A binder for this site on a PaREP1 family protein from Vulcanisaeta faces a mixed chemical problem. The largely helical surface sets nonpolar side chains and glycines among arginines and glutamates, so an antibody Fv must cover hydrophobic ground while accommodating both kinds of charge. All structures and outcomes here are computational predictions, judged at the binding interface, and none is measured.

Target sequence: MIRRDEELIKYLRDELPSRVGGALNGDGASVLSELSKLCVEALNRSCNALGVECGGDELTNAWRVMERVVELSNEFVLARYMAIVASSNFIASRANPVIVGMLGRDLLTCIEKVRVIILRMVEEGRPWREIYGLG

Starting Fv: VH: EVQLVESGGGLVQPGGSLRLSCAASGFILSLLSMHWVRQAPGKGLEWVASIDSDDGSTSYADSVKGRFTISADTSKNTAYLQMNSLRAEDTAVYYCARAFNFGTTPEDRSLRLDYWGQGTLVTVSS VL: DIQMTQSPSSLSASVGDRVTITCRASQSISRGLAWYQQKPGKAPKLLIYSASTLQSGVPSRFSGSRSGTDFTLTISSLQPEDFATYYCQQGYSSPLTFGQGTKVEIK

Structure prediction before any mutation:
């Protein structure tokens, strides 16, 4: 089910926001790459707390965790952010500043939603949709 | 290297206008919000205005509402503060600063100004 | 608007002293408080955000804590470079508001 994990709580509450702030200090290519890495990392560190088996590569694990987050939250928009994550290195080397800005904002939104949803579920030991009466 | 450089300050008479610029480098303006904070001589810090460069939403302190307009040009990586109907109490060093716009819940919201320019002095005097 | 009441307005201290500065919010701001250091003629520098999280590059002698609407900045062992004015700022809701500042001076 959902397991309380004090180390994960500290990471999501404190460490991740600090590292997101640092990732914004750079050019467009580095920003997309660093934000994508942080999104993948946050998802991978949540495997055990959400009862997801993560024996594959990091991107595959991140997808599995994201599917679980969507299942527990009904936040279906989260799934489309994985397309940006999966293609970020390709896009970063080819995108102009306007496109980097748009995609960077999408990755920031993804990281924030993933962080808030997982943090609350792990703190409460309950699915997001049950905490907020969604089902 | 993140840098914010203000310009456009100077001496102006009451009722006059000035436009301040904040040239940003080392980051992409549209990923963050930009803020103006002022400090009157010998006084504390007072927040003036903010703009989210992505959607253009703006906020203003009551003391400047209707007189000041914040804007941004993402193609130039530059924010602006248009100041009209200036008064003596607007005399201050004006700093631009960037804010990390991260946090969708009240419990986690902690808007912070992590990089500041060195300021530009605006003096409103007869 | 959320008012931030900071105290003391000034203090004198010696190198090596433990220094405590407090800031009270007029209503709940959760953990949405930042601390800044400002030296004469310089822009403010972010020290702490989210009440207790150190900004990158800030020495560990700085710490922040929260009890309800009361927030504390502590310098565990004051250094010569720490003589400055300190401001709290709530980042919970617009408009952003600052405390009045605390000047830390050499005794």
């Amino acid at each position: 089910m959902i397991r309380r994990d004090e180390e994960l709580i500290k990471y999501l509450r404190d460490e991740l926001p600090s590292r997101v702030g640092g990732a914004l200090n750079g050019d467009g290519a580095s920003v997309l790459s660093e934000l994508s890495k942080l999104c993948v990392e946050a998802l991978n560190r949540s495997c055990n707390a959400l009862g997801v088996e993560c024996g594959g590569d990091e991107l595959t694990n991140a997808w599995r965790v994201m599917e679980r987050v969507v299942e527990l939250s009904n936040e279906f928009v989260l799934a489309r952010y994985m397309a940006i994550v999966a293609s970020s290195n390709f896009i970063a080397s080819r995108a102009n500043p306007v496109i980097v800005g748009m995609l960077g904002r999408d990755l920031l939104t993804c990281i924030e939603k993933v962080r808030v949803i997982i943090l609350r579920m792990v703190e409460e030991g309950r699915p997001w949709r049950e905490i907020y009466g969604l089902g | 290297e993140v840098q914010l450089v203000e310009s456009g300050g100077g001496l102006v008479q009451p009722g006059g206008s000035l436009r301040l610029s904040c040239a940003a480098s080392g980051f992409i303006l549209s990923l963050l919000s930009m803020h103006w904070v002022r400090q009157a001589p010998g006084k504390g810090l007072e927040w003036v205005a903010s703009i989210d460069s992505d959607d253009g939403s703006t906020s203003y302190a009551d003391s400047v509402k209707g007189r000041f307009t914040i804007s941004a040009d993402t193609s130039k990586n530059t924010a602006y503060l248009q100041m009209n109907s200036l008064r003596a109490e607007d005399t201050a060093v004006y700093y631009c600063a960037r804010a990390f716009n991260f946090g969708t819940t009240p419990e986690d919201r902690s808007l912070r100004l992590d990089y500041w320019g060195q300021g530009t002095l605006v003096t409103v005097s007869s | 608007d959320i008012q931030m009441t900071q105290s003391p307005s000034s203090l004198s201290a010696s190198v090596g002293d433990r220094v405590t500065i407090t800031c009270r919010a007029s209503q709940s701001i959760s953990r949405g408080l930042a601390w800044y250091q400002q030296k004469p003629g310089k822009a403010p520098k972010l020290l702490i955000y989210s009440a207790s999280t150190l900004q990158s590059g800030v020495p560990s002698r700085f710490s922040g804590s929260r009890s309800g609407t009361d927030f504390t900045l502590t310098i565990s062992s004051l250094q010569p470079e720490d003589f400055a004015t300190y401001y709290c700022q709530q980042g919970y809701s617009s408009p952003l508001t600052f405390g009045q500042g605390t000047k830390v001076e050499i005794k």

Binder residues carry H: for the heavy chain or L: for the light chain, and target residues have no prefix. Numbering is sequential along each chain. Each design is compared with the baseline, the best design so far, which is initially the starting Fv.

## Design 1

The variant H:G26->S/H:L31->G/H:D52->E/H:F100->Y has far lower predicted affinity than the baseline. In CDR-H1, H:G26 forms a backbone hydrogen bond with the target's G26, and H:L31 rests against V31, G101, G104 and R105. H:F100 in CDR-H3 covers G21 and L24, while H:D52 in CDR-H2 has no stable partner. The variant cannot be placed reliably. Stripping away the leucine side chain plausibly leaves a cavity, though the replacements cannot be judged separately.

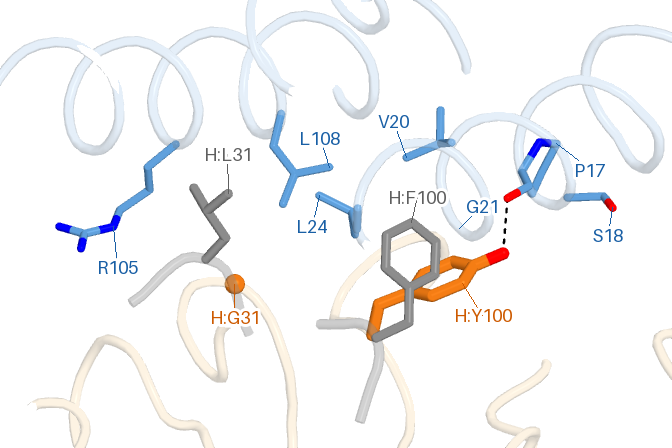
H:F100->Y and H:L31->G near the target's G21, L24 and R105, with old side chains gray, new ones orange and target residues blue. These views use one predicted model apiece and draw its polar contacts as dashes; the text follows the consensus of the predictions, so the two can differ.

## Design 2

H:L32->M/H:Y115->D/L:Y49->S renders the binder much less potent in prediction, with no dependable binding geometry. H:L32 only grazes L24, H:Y115 at the end of CDR-H3 only grazes N25, and the framework residue L:Y49 makes no lasting contact. These contacts do not explain the loss, although the two tyrosines may support the loops.

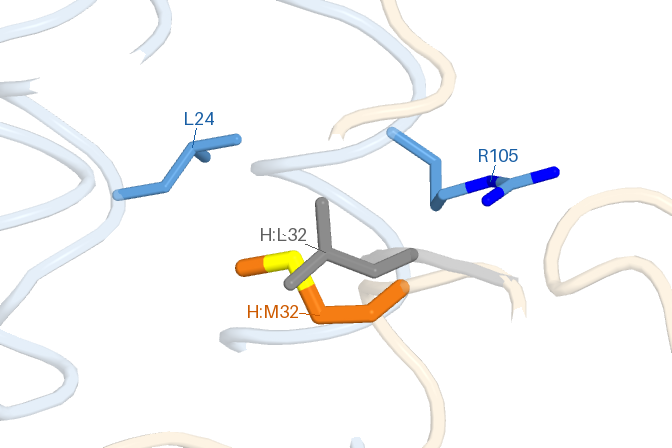
H:L32->M, laid onto the baseline pose, near L24 and R105.

## Design 3

For H:L31->G/H:M34->P/H:N101->D/L:G32->A, the computed verdict is far worse, and the pose is uncertain. H:N101 in CDR-H3 only brushes R105, and neither H:M34 nor L:G32 holds a target contact. The leucine facing G101 and G104 is again removed, but proline at H:34 could also disturb the structure beneath CDR-H1.

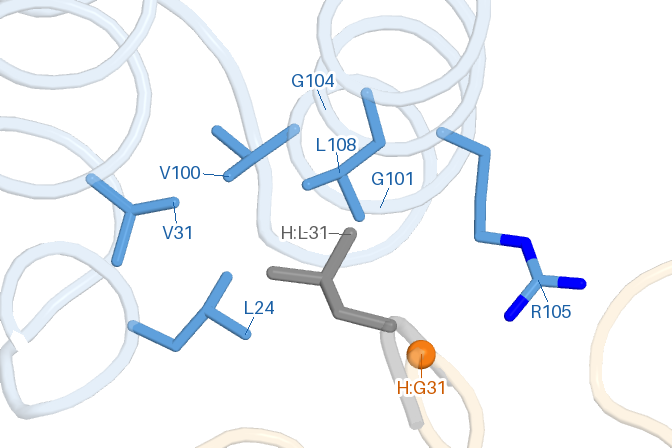
H:L31->G, laid onto the baseline pose, near V31, G101, G104 and R105.

## Design 4

The predicted effect of H:I28->V/H:L31->P/H:D54->G/H:G103->T is to reduce binding sharply. In the baseline, H:I28 in CDR-H1 meets G28 and V100, H:D54 in CDR-H2 forms a salt bridge with R105, and the backbone of H:G103 in CDR-H3 hydrogen-bonds to E112. No trustworthy pose emerges. Proline probably cannot reproduce the reach of H:L31, but any of the replacements may contribute.

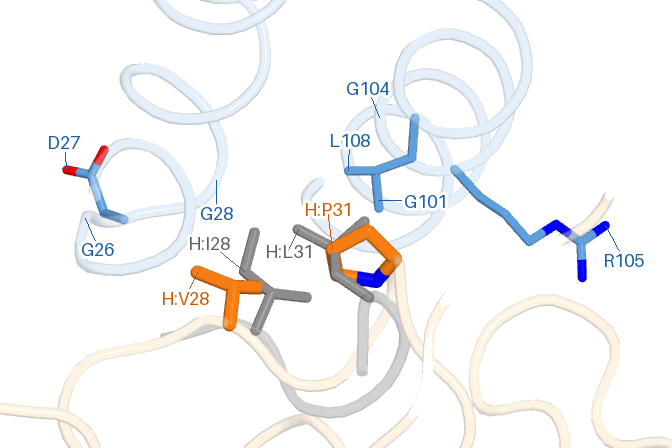
H:L31->P and H:I28->V near G28, G101, G104 and R105.

## Design 5

Placed in the baseline, H:F27->T/H:D54->Q/H:T104->Y shifts predicted binding unfavorably and leaves the pose unresolved. H:F27 lightly touches L24 and G26, and H:T104 makes a backbone hydrogen bond to E112. Glutamine removes the charge that H:D54 offers R105, but losing an aromatic support in CDR-H1 or crowding CDR-H3 with tyrosine could equally be responsible.

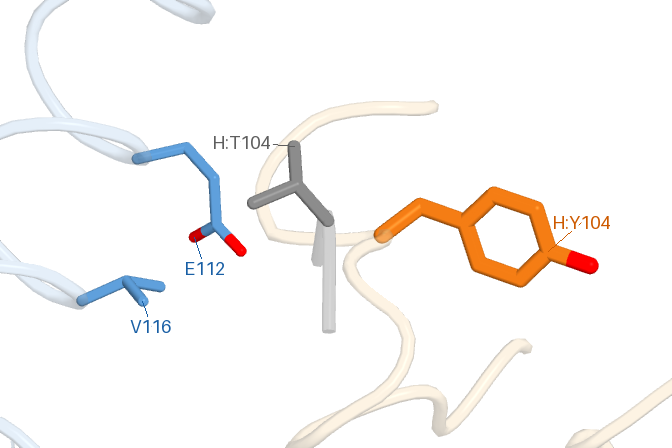
H:T104->Y, laid onto the baseline pose, near E112 and V116.

## Design 6

With H:I28->V/H:D54->R/H:F100->G/H:T104->N, predicted binding is essentially unchanged, and the baseline stays. H:V28 meets D27 in place of G28 and V100. H:R54 loses the salt bridge but still lies against R105 and hydrogen-bonds to it through the backbone. H:G100 gives up the contacts with G21 and L24, and H:N104 only skims E112. Neither the acid at H:54 nor the ring at H:100 therefore seems indispensable, at least in this combination.

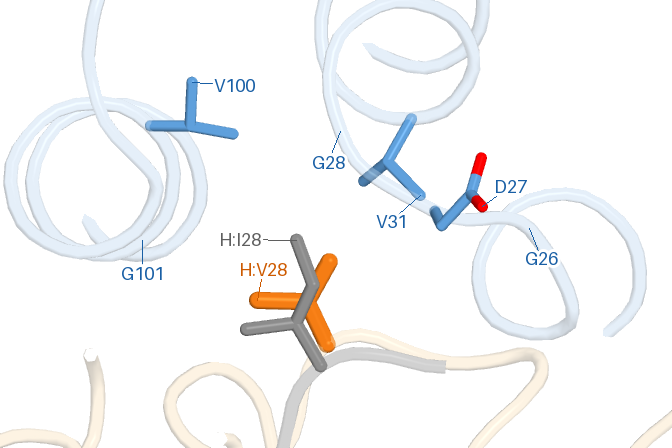
H:I28->V near G26, D27, G28 and V100.

## Design 7

The variant H:I28->F/H:L31->G/H:F100->L shows a large drop in predicted affinity and has no well-defined pose. Phenylalanine adds bulk beside G28 and V100, while leucine offers less surface to G21 and L24. Since design 6 tolerates even glycine at H:100, the emptied H:31 position or crowding at H:28 is the likelier cause.

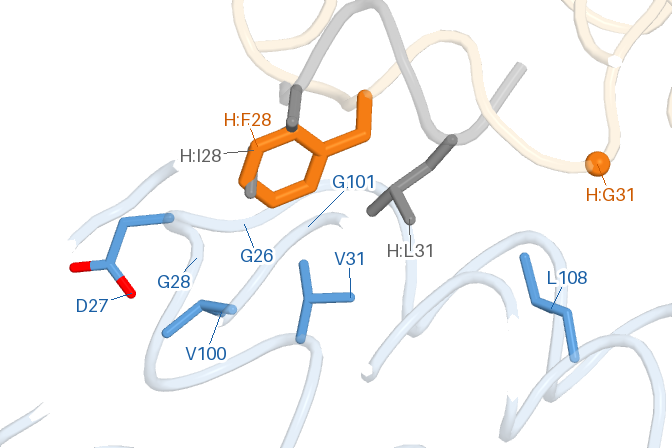
H:I28->F and H:L31->G near G28, V31, V100 and G101.

## Design 8

H:G103->R/H:E107->V makes the binder far less potent in the model, which cannot settle its position. Valine cannot keep the salt bridge from H:E107 in CDR-H3 to R120. Arginine adds a long cation where the backbone of H:G103 bonds to E112, close to R115. Both replacements make the loop more positive, which may suit this arginine-bearing helix poorly.

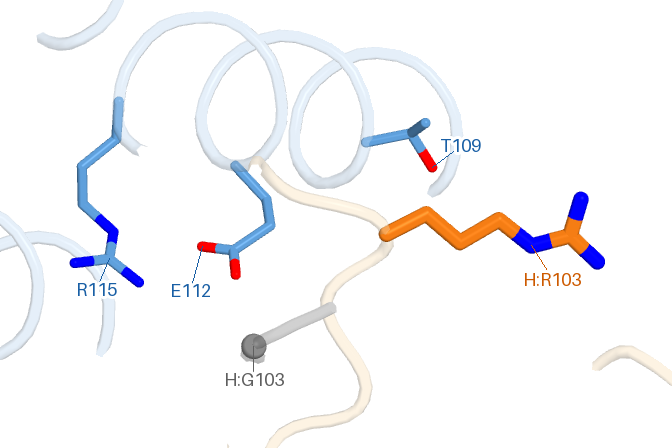
H:G103->R, laid onto the baseline pose, near T109, E112 and R115.

## Design 9

For H:R98->N/H:D108->G, the prediction is much worse, with no reliable placement. H:R98, at the base of CDR-H3, hydrogen-bonds to N25, and the shorter asparagine may not span that distance. Glycine removes the salt bridge from H:D108 to R115 and may loosen the loop. The two effects cannot be separated.

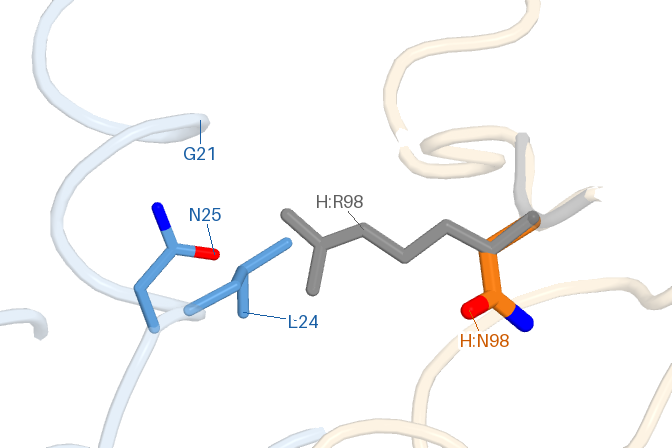
H:R98->N, laid onto the baseline pose, near G21, L24 and N25.

## Design 10

H:G26->Q/H:D108->H is expected to reduce binding, and its pose is in doubt. Glutamine may alter the turn that lets H:G26 bond to the backbone of the target's G26. Histidine cannot supply the negative charge that H:D108 presents to R115. As in design 9, removal of this acid accompanies a decline, but it is not isolated.

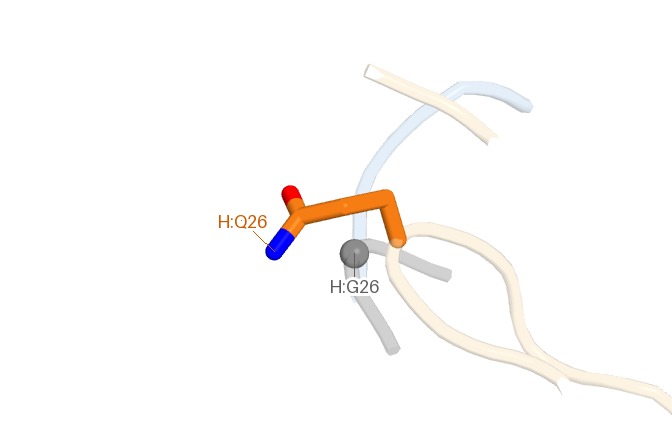
H:G26->Q, with no target residue close enough to be drawn.

## Design 11

Introduced into the baseline, H:D54->Q/H:N101->D shifts predicted binding favorably, and this design becomes the new baseline. H:Q54 gives up the salt bridge but stays against R105 and extends to M102, as its longer, neutral side chain allows. The faint contact at H:101 moves from R105 to E112, which does little to explain the gain. Each replacement appears separately in a weaker design (5 and 3), so those losses may stem from the accompanying changes.

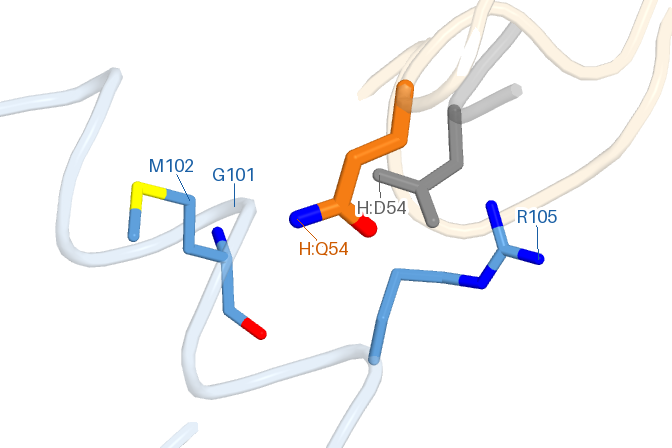
H:D54->Q near G101, M102 and R105.

## Design 12

With H:I28->R/H:L31->V, computed binding is greatly weakened and no convincing pose remains. In the new baseline, H:I28 lies against D27, and H:L31 against L24, G101, G104 and R105. Arginine might pair with D27, but no benefit is evident. Valine is hydrophobic yet shorter than leucine, suggesting that reach matters at H:31, although this position is never changed alone.

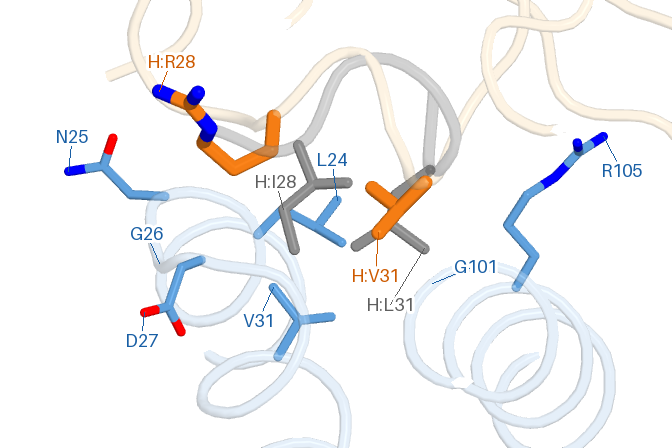
H:L31->V and H:I28->R near L24, D27, G101 and R105.

## Design 13

The variant H:G26->S/H:F102->L/H:T104->D/H:D108->E has higher predicted affinity and replaces the baseline. The pose shifts. H:L102 rests on L108, whereas the phenylalanine spanned P17, V20, I111, E112 and R115. The backbone hydrogen bond at H:104 moves from R115 to K113, and H:S26 loses the bond to G26.

H:D108 had no stable partner in the preceding baseline. The longer H:E108 forms a salt bridge with R120, hydrogen-bonds to Y132 and lies against V116, W128 and Y132. Nearby, H:T105 reaches W128, and H:E107 meets Y132 while approaching the like charge of E75. This new patch plausibly outweighs the losses, which also include the contacts of H:I28 with D27, H:S30 with R105 and H:F100 with G21. No single replacement can be credited.

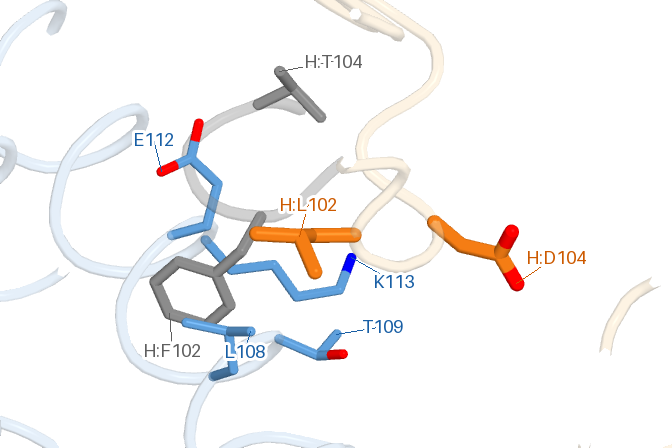
H:F102->L and H:T104->D near L108, T109, E112 and K113, with the old binder laid onto the new pose.

## Design 14

H:S26->P/H:G103->D/H:P106->K renders the binder more potent in prediction, and all three replacements are kept. H:P26 settles against G26 and D27, where serine had no stable contact, and its ring may also steady CDR-H1. H:D103 loses the glycine's slight contacts with T109 and K113, and H:K106, like the proline before it, has no consistent partner. The new proline offers the most visible explanation, but is not isolated.

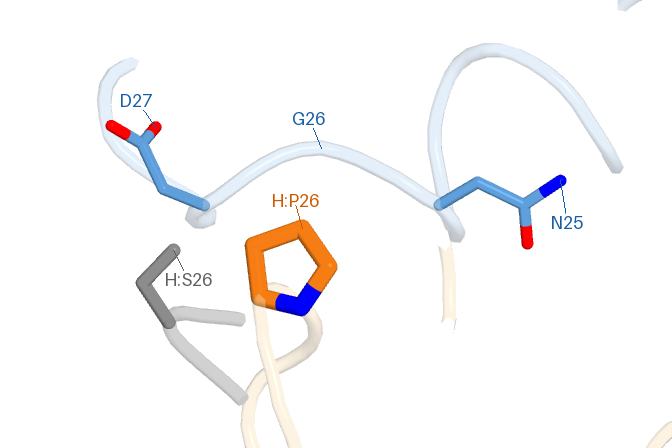
H:S26->P near N25, G26 and D27, with the old binder laid onto the new pose.

Design 14 is the best overall and carries the replacements of designs 11, 13 and 14. It is predicted to bind far better than the starting Fv, with moderate confidence in its interface.

Final Fv: VH: EVQLVESGGGLVQPGGSLRLSCAASPFILSLLSMHWVRQAPGKGLEWVASIDSQDGSTSYADSVKGRFTISADTSKNTAYLQMNSLRAEDTAVYYCARAFDLDDTKEERSLRLDYWGQGTLVTVSS VL: DIQMTQSPSSLSASVGDRVTITCRASQSISRGLAWYQQKPGKAPKLLIYSASTLQSGVPSRFSGSRSGTDFTLTISSLQPEDFATYYCQQGYSSPLTFGQGTKVEIK

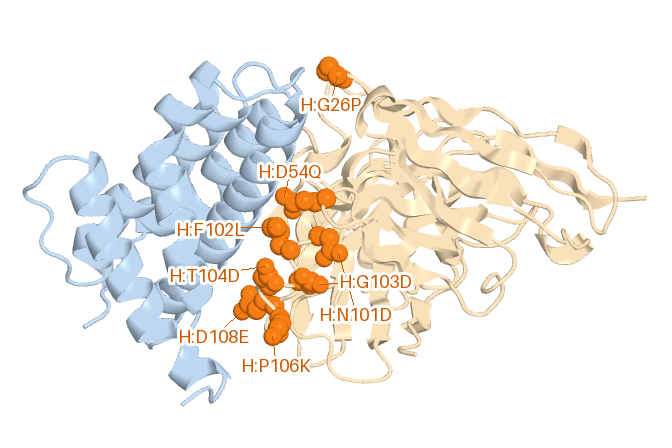
The final complex, with the target pale blue, the binder pale orange and side chains that differ from the start shown as orange spheres.

The predictions favor a heavy-chain interface with nonpolar contacts at its center. Leucine at H:31 covers L24, G101 and G104, while H:L32, H:F100 and H:L102 gather around L108. At one edge, H:P26 and H:I28 meet the G26 to G28 loop, and H:R98 and H:Y115 hydrogen-bond to N25. Neutral glutamine suits H:54, where it bonds to the backbone of M102, while H:D52 supplies the salt bridge to R105.

In CDR-H3, the models favor glutamate at H:108, pairing with R120 and bonding to Y132, with H:T105 and H:E107 against W128. H:D104 lies beside K113, and H:R112 pairs with E112. Like charges remain close between H:E107 and E75, H:R112 and R115, and L:R31 and R120.

The predictions argue most consistently against shortening H:31. More tentatively, they disfavor removing the acids at H:107 and H:108, shortening H:R98, or replacing H:F27, H:Y115 and L:Y49 with small polar residues. Each of these cautions rests on combined replacements.